Side-chain choices for a minibinder against CyaY

The site on the bacterial iron-sulfur cluster assembly protein CyaY is mostly an exposed β-sheet face, where hydrophobic side chains lie among polar and charged ones. A binder has to cover the greasy parts while compensating any polar groups that it cuts off from water.

The target sequence is: MDDTTFLKLADACLERIATWLEDFDPDELDFTPSDGVITLEFADGKRFVLNRQTAASQMWFAAGARAWHFDWDAQAKTWVGDKVGVELCACIAEAVTEKLGREVRMA

The 72-residue starting binder is: HPLSPAEQAERIRQLREELRPLVARGIRILEAAGFHNLRVRAFVEPDGWFEMAIEDADTGDVLLVASAPIEQ

The two are predicted to dock like this:
């Protein structure tokens, strides 16, 4: 995948996640976007990081002691984990669900 | 066939070289996003992956991980 195509898809992904995060109470879960990075911050000061990694043509997500790397699947039009075929949005929603102790969904 | 200890050590040295540019880029990305005082730790996961994790040295948070399987 060339870098221009990757950046378009990756930035659309970051925008979608940021839009979803806007719906949370910032005292429970706040976020900070930066160029190519979204940092999620929880009430206990712990942080999860979503970033685009152009050198690998991947989206990368770190949550606690775990991390996932996602490739664009052009057939499915989604980001899919390179170890286990987990979809990126589902992965982030599950990590946030576990952290908050209540189910959240990404529409 | 499992790798001998010498073969595993050589594969890990190879992976460090392959992952080094990704780790360097990850550090630059995190510094631009306002993270300071970063450290890198390298380790082998039980699932057979070699990982280089960038951590916030103040909080212990894992912020980015570059990884590759030891056996392909």
């Amino acid at each position: 995948m060339d870098d221009t195509t990757f950046l378009k898809l990756a930035d659309a992904c970051l925008e979608r996640i940021a839009t979803w995060l806007e719906d949370f109470d910032p005292d429970e879960l706040d976020f900070t976007p930066s160029d190519g990075v979204i940092t999620l911050e929880f009430a206990d000061g712990k942080r999860f990081v979503l970033n685009r990694q152009t050198a690998a043509s991947q989206m990368w997500f770190a949550a606690g002691a775990r991390a996932w790397h996602f490739d664009w699947d052009a057939q499915a039009k989604t980001w899919v984990g390179d170890k286990v075929g987990v979809e990126l949005c589902a992965c982030i929603a599950e990590a946030v669900t576990e952290k908050l102790g209540r189910e959240v969904r990404m529409a | 066939h499992p790798l001998s200890p010498a073969e595993q050590a050589e594969r890990i040295r190879q992976l460090r070289e392959e992952l080094r540019p990704l780790v360097a880029r990850g550090i630059r990305i995190l510094e631009a996003a306002g993270f300071h005082n970063l450290r890198v730790r390298a380790f082998v996961e039980p699932d057979g992956w070699f990982e280089m994790a960038i951590e916030d040295a103040d909080t212990g948070d894992v912020l980015l991980v570059a990884s590759a399987p030891i056996e392909q």

All structures and binding effects described here are computed predictions, and none has been measured. Each round makes one swap in the incumbent, the best design so far, and is judged against it.

1. D61E lengthens the binder's loop residue Asp61, which forms a salt bridge with target Lys46. The swap is predicted to be helpful and joins the incumbent. Glu61 lies against Lys46 and hydrogen-bonds to the backbone of target Arg47, so the extra methylene probably lets the carboxylate reach a better partner.

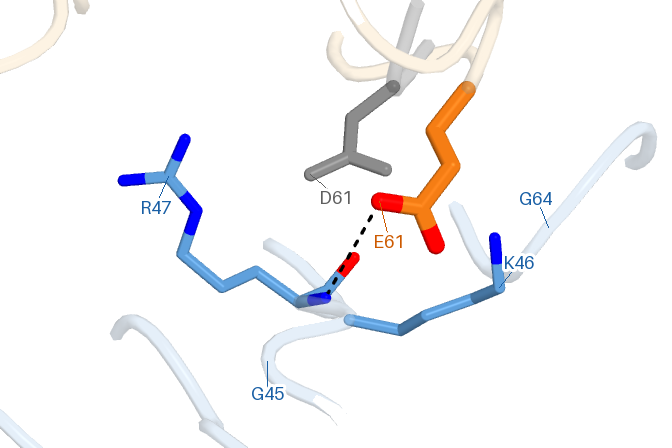
D61E, with the old side chain in gray, the new one in orange, and target Gly45, Lys46, Arg47 and Gly64 in blue. Dashes in these pictures mark polar contacts in a single prediction; the description keeps to bonds found in a majority of the models.

2. A66I enlarges Ala66, which rests on target Trp60 from the binder's third strand. The result is a large predicted loss, and alanine stays. The complex can no longer be modelled with confidence, perhaps because a branched side chain has no room against the indole.

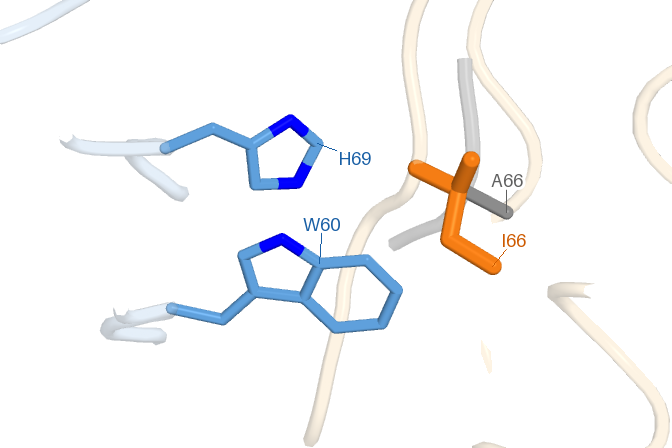
A66I beside target Trp60 and His69.

3. On the same strand, V65A trims a valine that touches target Ala67 and makes a backbone hydrogen bond to target His69. This is a predicted gain and is carried forward. Ala65 keeps only the backbone bond. Elsewhere, binder Glu45 replaces Glu51 in a salt bridge to target Lys83, binder Leu64 meets target Asn51, and binder Phe35 leaves target Val49. The smaller residue may let the sheet settle differently.

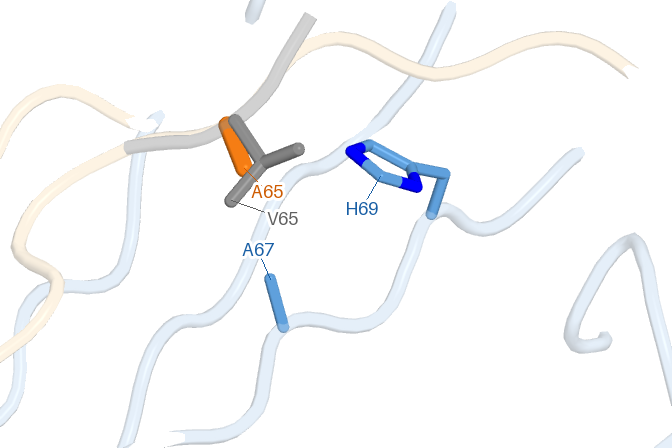
V65A with target Ala67 and His69.

4. E51I replaces Glu51 in the binder's second strand, now without a lasting target contact. It is predicted to be harmful and is dropped. Ile51 finds no steady partner either, although binder Phe35 regains target Val49. The contacts do not explain the loss.

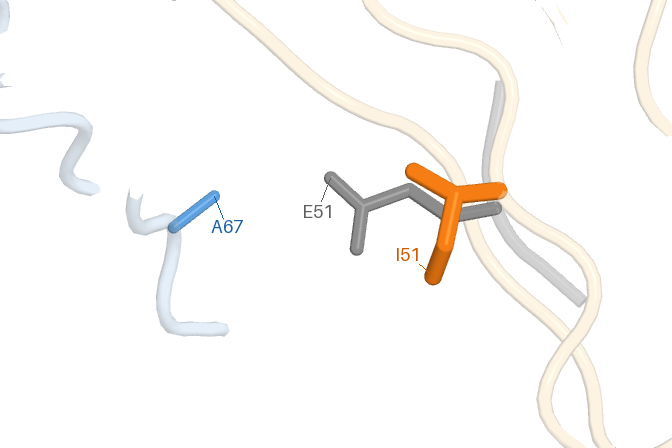
E51I with target Ala67.

5. F35Q puts an amide in place of the binder's loop residue Phe35, whose ring lies against target Thr39 and Arg47. The predicted loss is large, so the incumbent stands. No reliable binding arrangement emerges, which suggests that this patch depends on a nonpolar ring covering it.

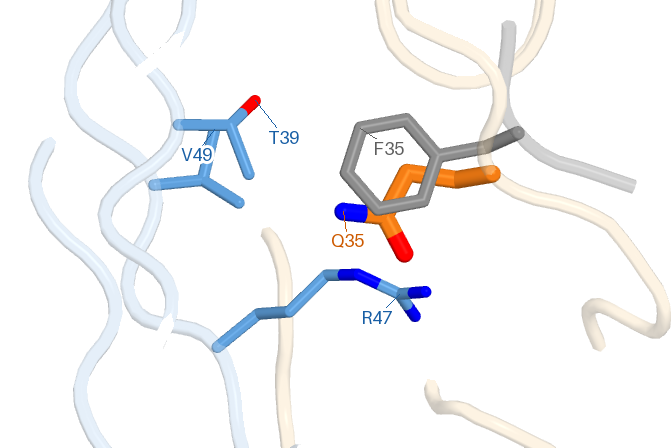
F35Q near target Thr39, Arg47 and Val49.

6. L64A shortens Leu64, which contacts target Asn51 and Trp60 from the binder's third strand. A large predicted gain makes this the new incumbent. Ala64 still touches Trp60, while binder Ile29 reaches Asn51, binder Phe35 recovers target Val49, and binder Leu22 trades Trp60 for target Ala56. The leucine at 64 may have been propping the surfaces apart.

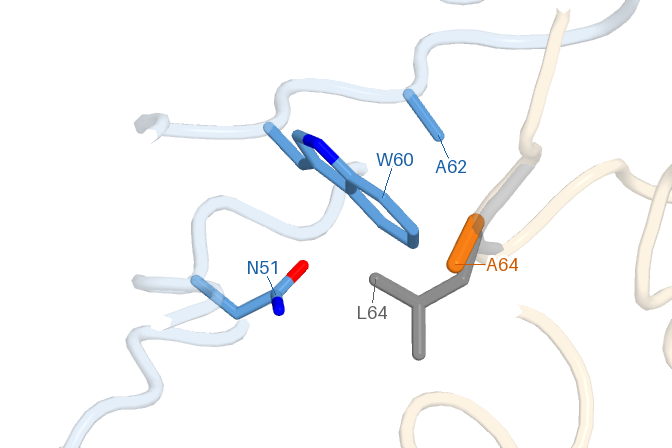
L64A with target Asn51, Trp60 and Ala62.

7. W49Q removes an indole on the binder's second strand that lies against target Lys83. The swap is predicted to be very harmful and is not kept. Gln49 still touches the lysine, but binder Glu45 loses its salt bridge there and binder Ile29 leaves target Asn51. The broad ring plausibly holds the flexible lysine in place for its acidic partner.

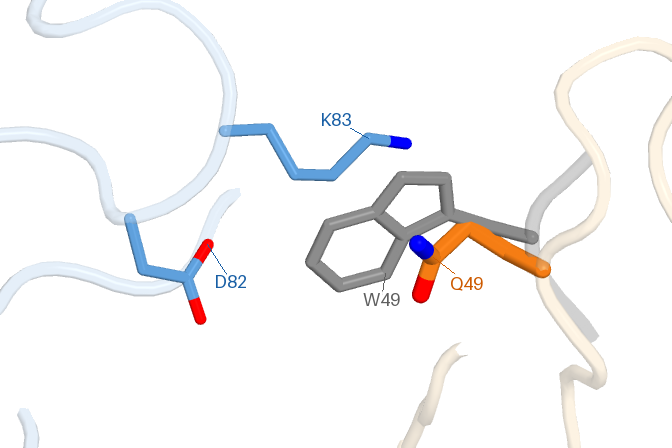
W49Q beside target Asp82 and Lys83.

8. V62Y alters a binder loop valine that touches target Ala65 and shares a backbone-to-backbone hydrogen bond with target Gly64. A predicted loss leaves valine in place. Tyr62 keeps both interactions and adds target Arg66, but binder Glu61 loses its bond to the target backbone and binder Leu22 leaves target Gln53. Fitting the ring seems to cost more than it adds.

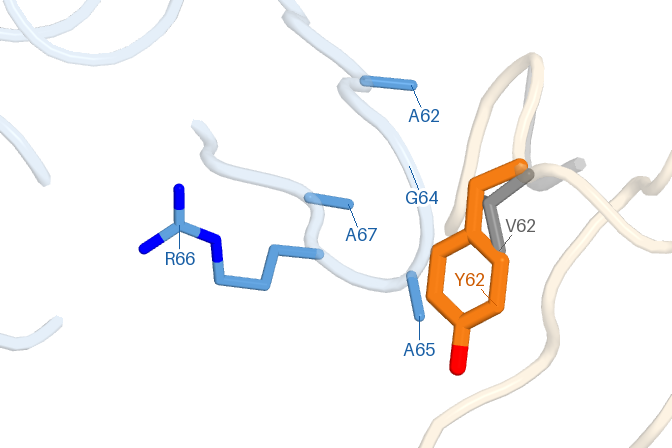
V62Y among target Gly64, Ala65 and Arg66.

9. V62T gives the same valine, next to target Gly64 and Ala65, a hydroxyl in place of a methyl. It is predicted to be harmless, with no clear gain, and Val62 stays. Threonine reproduces the valine's contacts, so compact shape probably matters more here than polarity.

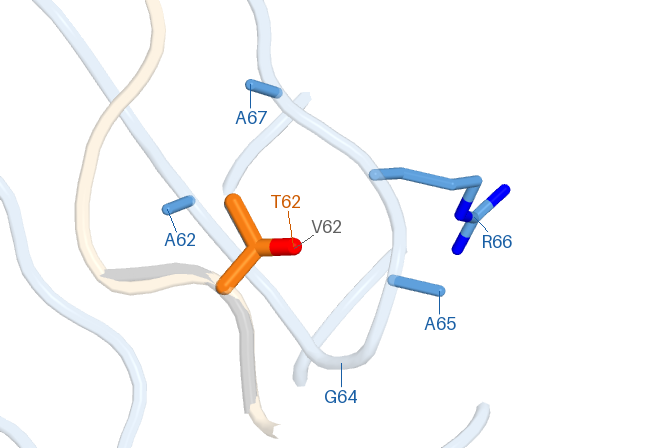
V62T among target Gly64, Ala65 and Arg66.

10. A64Q introduces a longer, polar side chain where binder Ala64 touches target Trp60. This is predicted to be harmful and is set aside. Gln64 keeps Trp60 and hydrogen-bonds to target Asn51, but binder Ile29 loses Asn51 and binder Leu22 returns to Trp60. That resembles the arrangement with Leu64, suggesting that a hydrogen bond does not pay for the bulk.

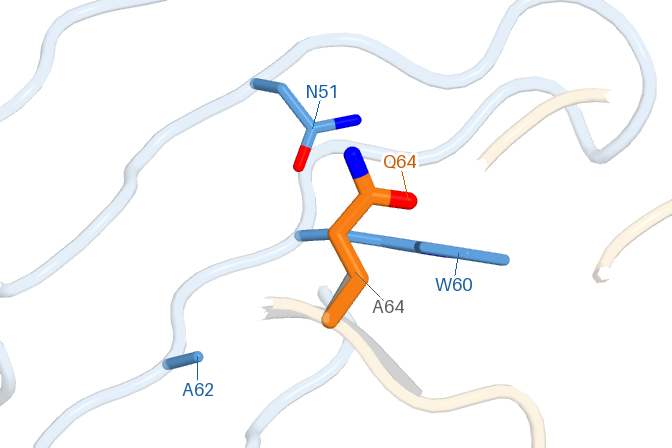
A64Q with target Asn51, Trp60 and Ala62.

11. A64R brings length and positive charge to the same spot on target Trp60. Here the predicted loss is large, and Ala64 remains. The binder has no dependable placement. Leucine, glutamine and arginine all trail alanine, so size is the likely common cause, with charge perhaps adding to it.

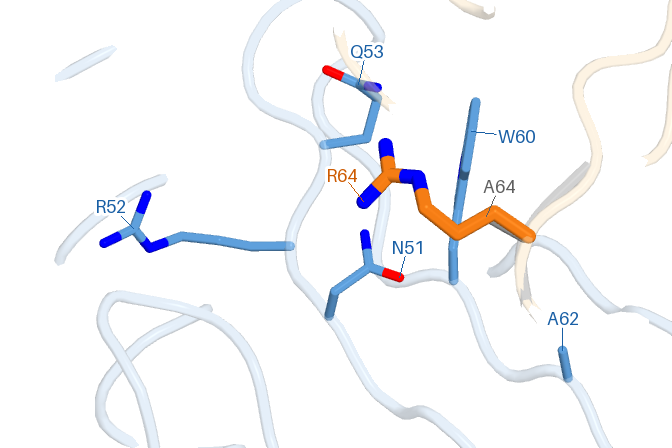
A64R near target Asn51, Arg52, Gln53 and Trp60.

12. R25H changes Arg25 in the binder's first helix, which in the incumbent leans on target Ala55. The swap is a predicted loss and is discarded. His25 touches and hydrogen-bonds to target Gln53, while binder Leu22 loses its contact with that residue. A rigid ring may fit less easily than a flexible chain.

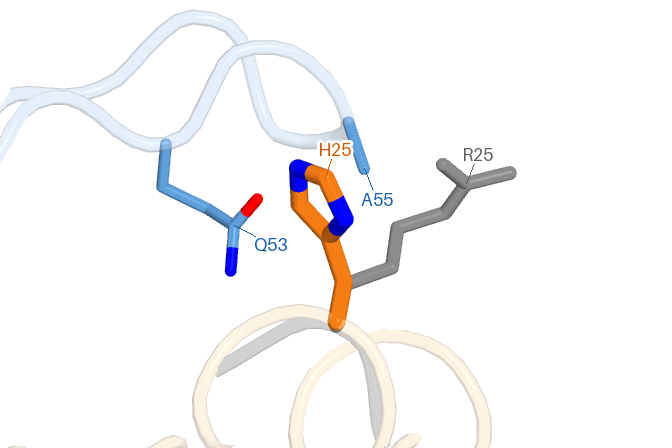
R25H beside target Gln53 and Ala55.

13. F35Y adds a hydroxyl to binder Phe35, now covering target Thr39, Arg47 and Val49. It is predicted to be very harmful, so phenylalanine stays. Tyr35 hydrogen-bonds to Thr39 but gives up the packing. Binder Glu61 gains a salt bridge with Arg47, and binder Leu22 leaves target Gln53. Together with F35Q, this suggests that the patch tolerates a polar tip poorly.

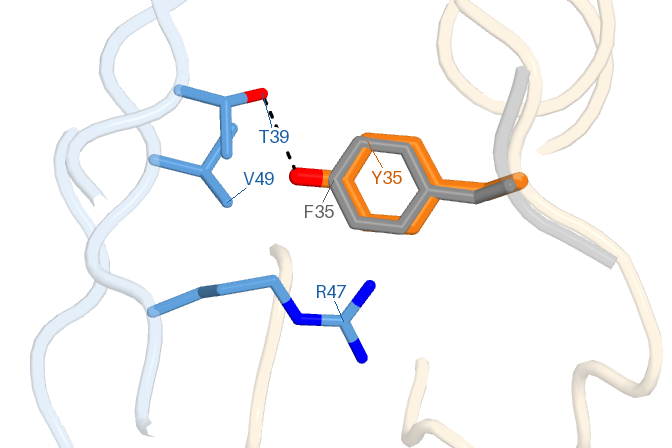
F35Y near target Thr39, Arg47 and Val49.

14. R25Y places an aromatic ring where binder Arg25 meets target Ala55. The outcome is a predicted loss, leaving the incumbent unchanged. Tyr25 spreads over target Gln53, Thr54 and Ala55 and hydrogen-bonds to Thr54. Binder Leu22 adds a backbone bond to Gln53 and touches target Trp60. These added contacts leave the loss unexplained, though a ring may again be awkward.

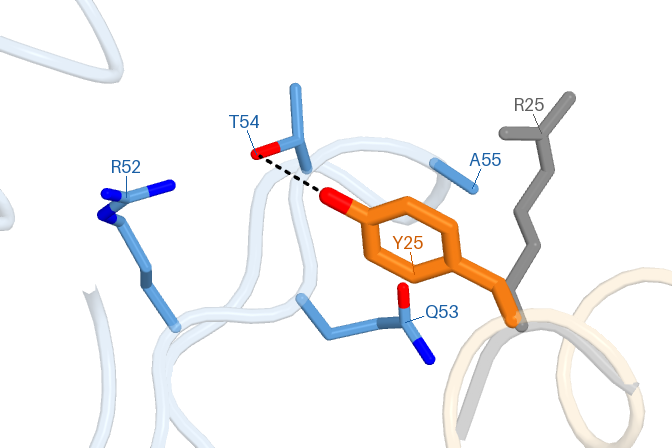
R25Y with target Arg52, Gln53, Thr54 and Ala55.

15. R25N exchanges that arginine on target Ala55 for a small neutral amide. The prediction is essentially no change, and Arg25 is retained. Asn25 touches and hydrogen-bonds to target Gln53, and binder Leu22 picks up target Trp60. Positive charge therefore looks dispensable, which points to ring shape as the trouble with histidine and tyrosine.

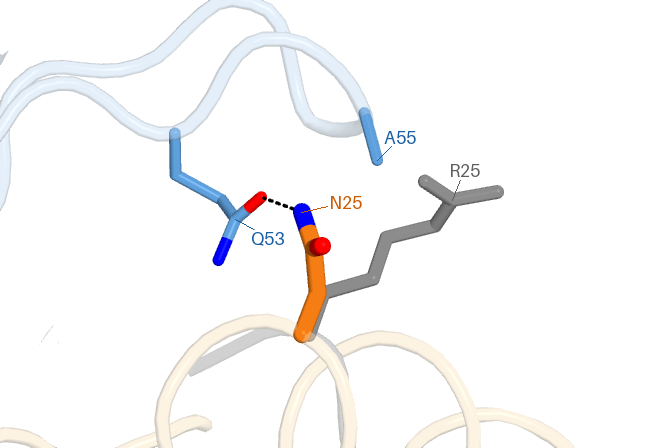
R25N beside target Gln53 and Ala55.

16. E45K reverses the charge of Glu45, on the binder's first strand, which pairs with target Lys83. A large predicted loss follows, and glutamate is kept. Lys45 sits close to Lys83, so repulsion most likely replaces the attraction.

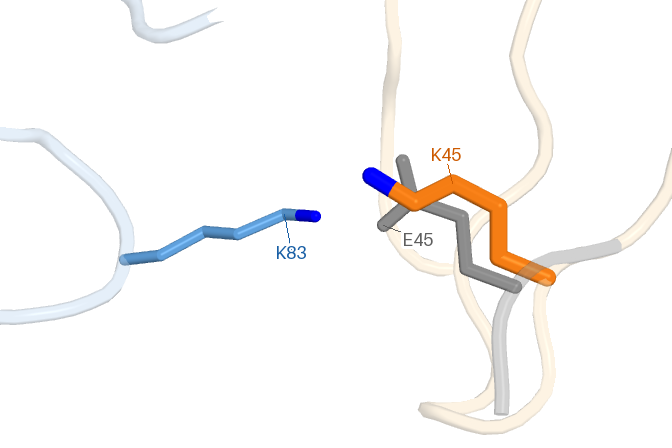
E45K with target Lys83.

17. L22Q makes Leu22 polar where the binder's first helix meets target Gln53, Ala55 and Ala56. The swap is predicted to be harmful and is not adopted. Gln22 leaves these residues for target Trp60, presumably because an amide is a poor match for alanine methyl groups.

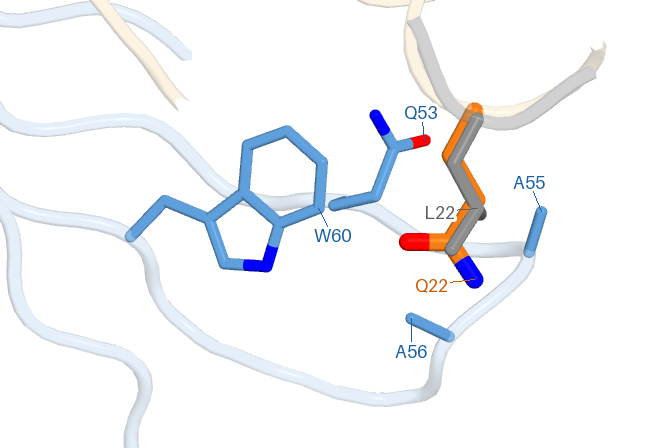
L22Q among target Gln53, Ala55, Ala56 and Trp60.

18. I29W enlarges Ile29, which rests against target Asn51 from the same binder helix. The predicted loss is large, and isoleucine stays. Trp29 lies on target Arg52 and Gln53 instead, and binder Leu22 gains target Trp60. The indole is probably too big for the original space and shifts the helix.

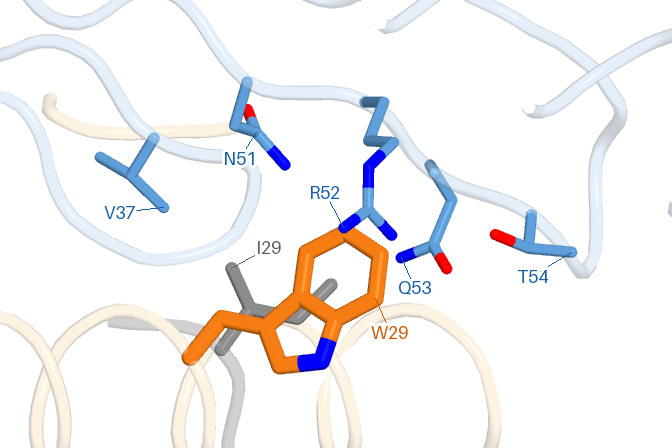
I29W near target Val37, Asn51, Arg52 and Gln53.

The best design of the series carries D61E, V65A and L64A, together a large predicted gain over the start: HPLSPAEQAERIRQLREELRPLVARGIRILEAAGFHNLRVRAFVEPDGWFEMAIEDADTGEVLAAASAPIEQ

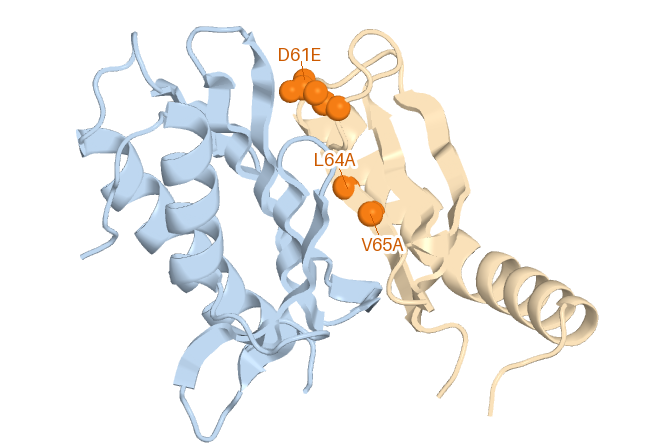
The final complex, with the target in pale blue, the binder in pale orange, and the side chains changed by D61E, L64A and V65A as orange spheres.

Against this target, the predictions favor a binder strand with small side chains: alanine at 64 and 66 over target Trp60, and at 65, where the backbone bonds to target His69. Around that strand they favor fitted nonpolar residues, with binder Phe35 on target Thr39, Arg47 and Val49, binder Ile29 on target Asn51, and binder Leu22 by target Ala55 and Ala56.

The target's basic residues are modelled with acidic partners. Target Lys83 takes binder Glu45 and Asp47, along with the ring of Trp49, while target Lys46 and Arg47 take binder Glu61 and Asp56. Binder position 62 accepts valine or threonine, and 25 accepts arginine or asparagine.

The predictions argue against bulk at binder positions 29, 62, 64 and 66, polar groups at 22 and 35, rings at 25, glutamine at 49, isoleucine at 51, and positive charge at 45. Overall they favor a close fit over extra contacts won with a larger side chain.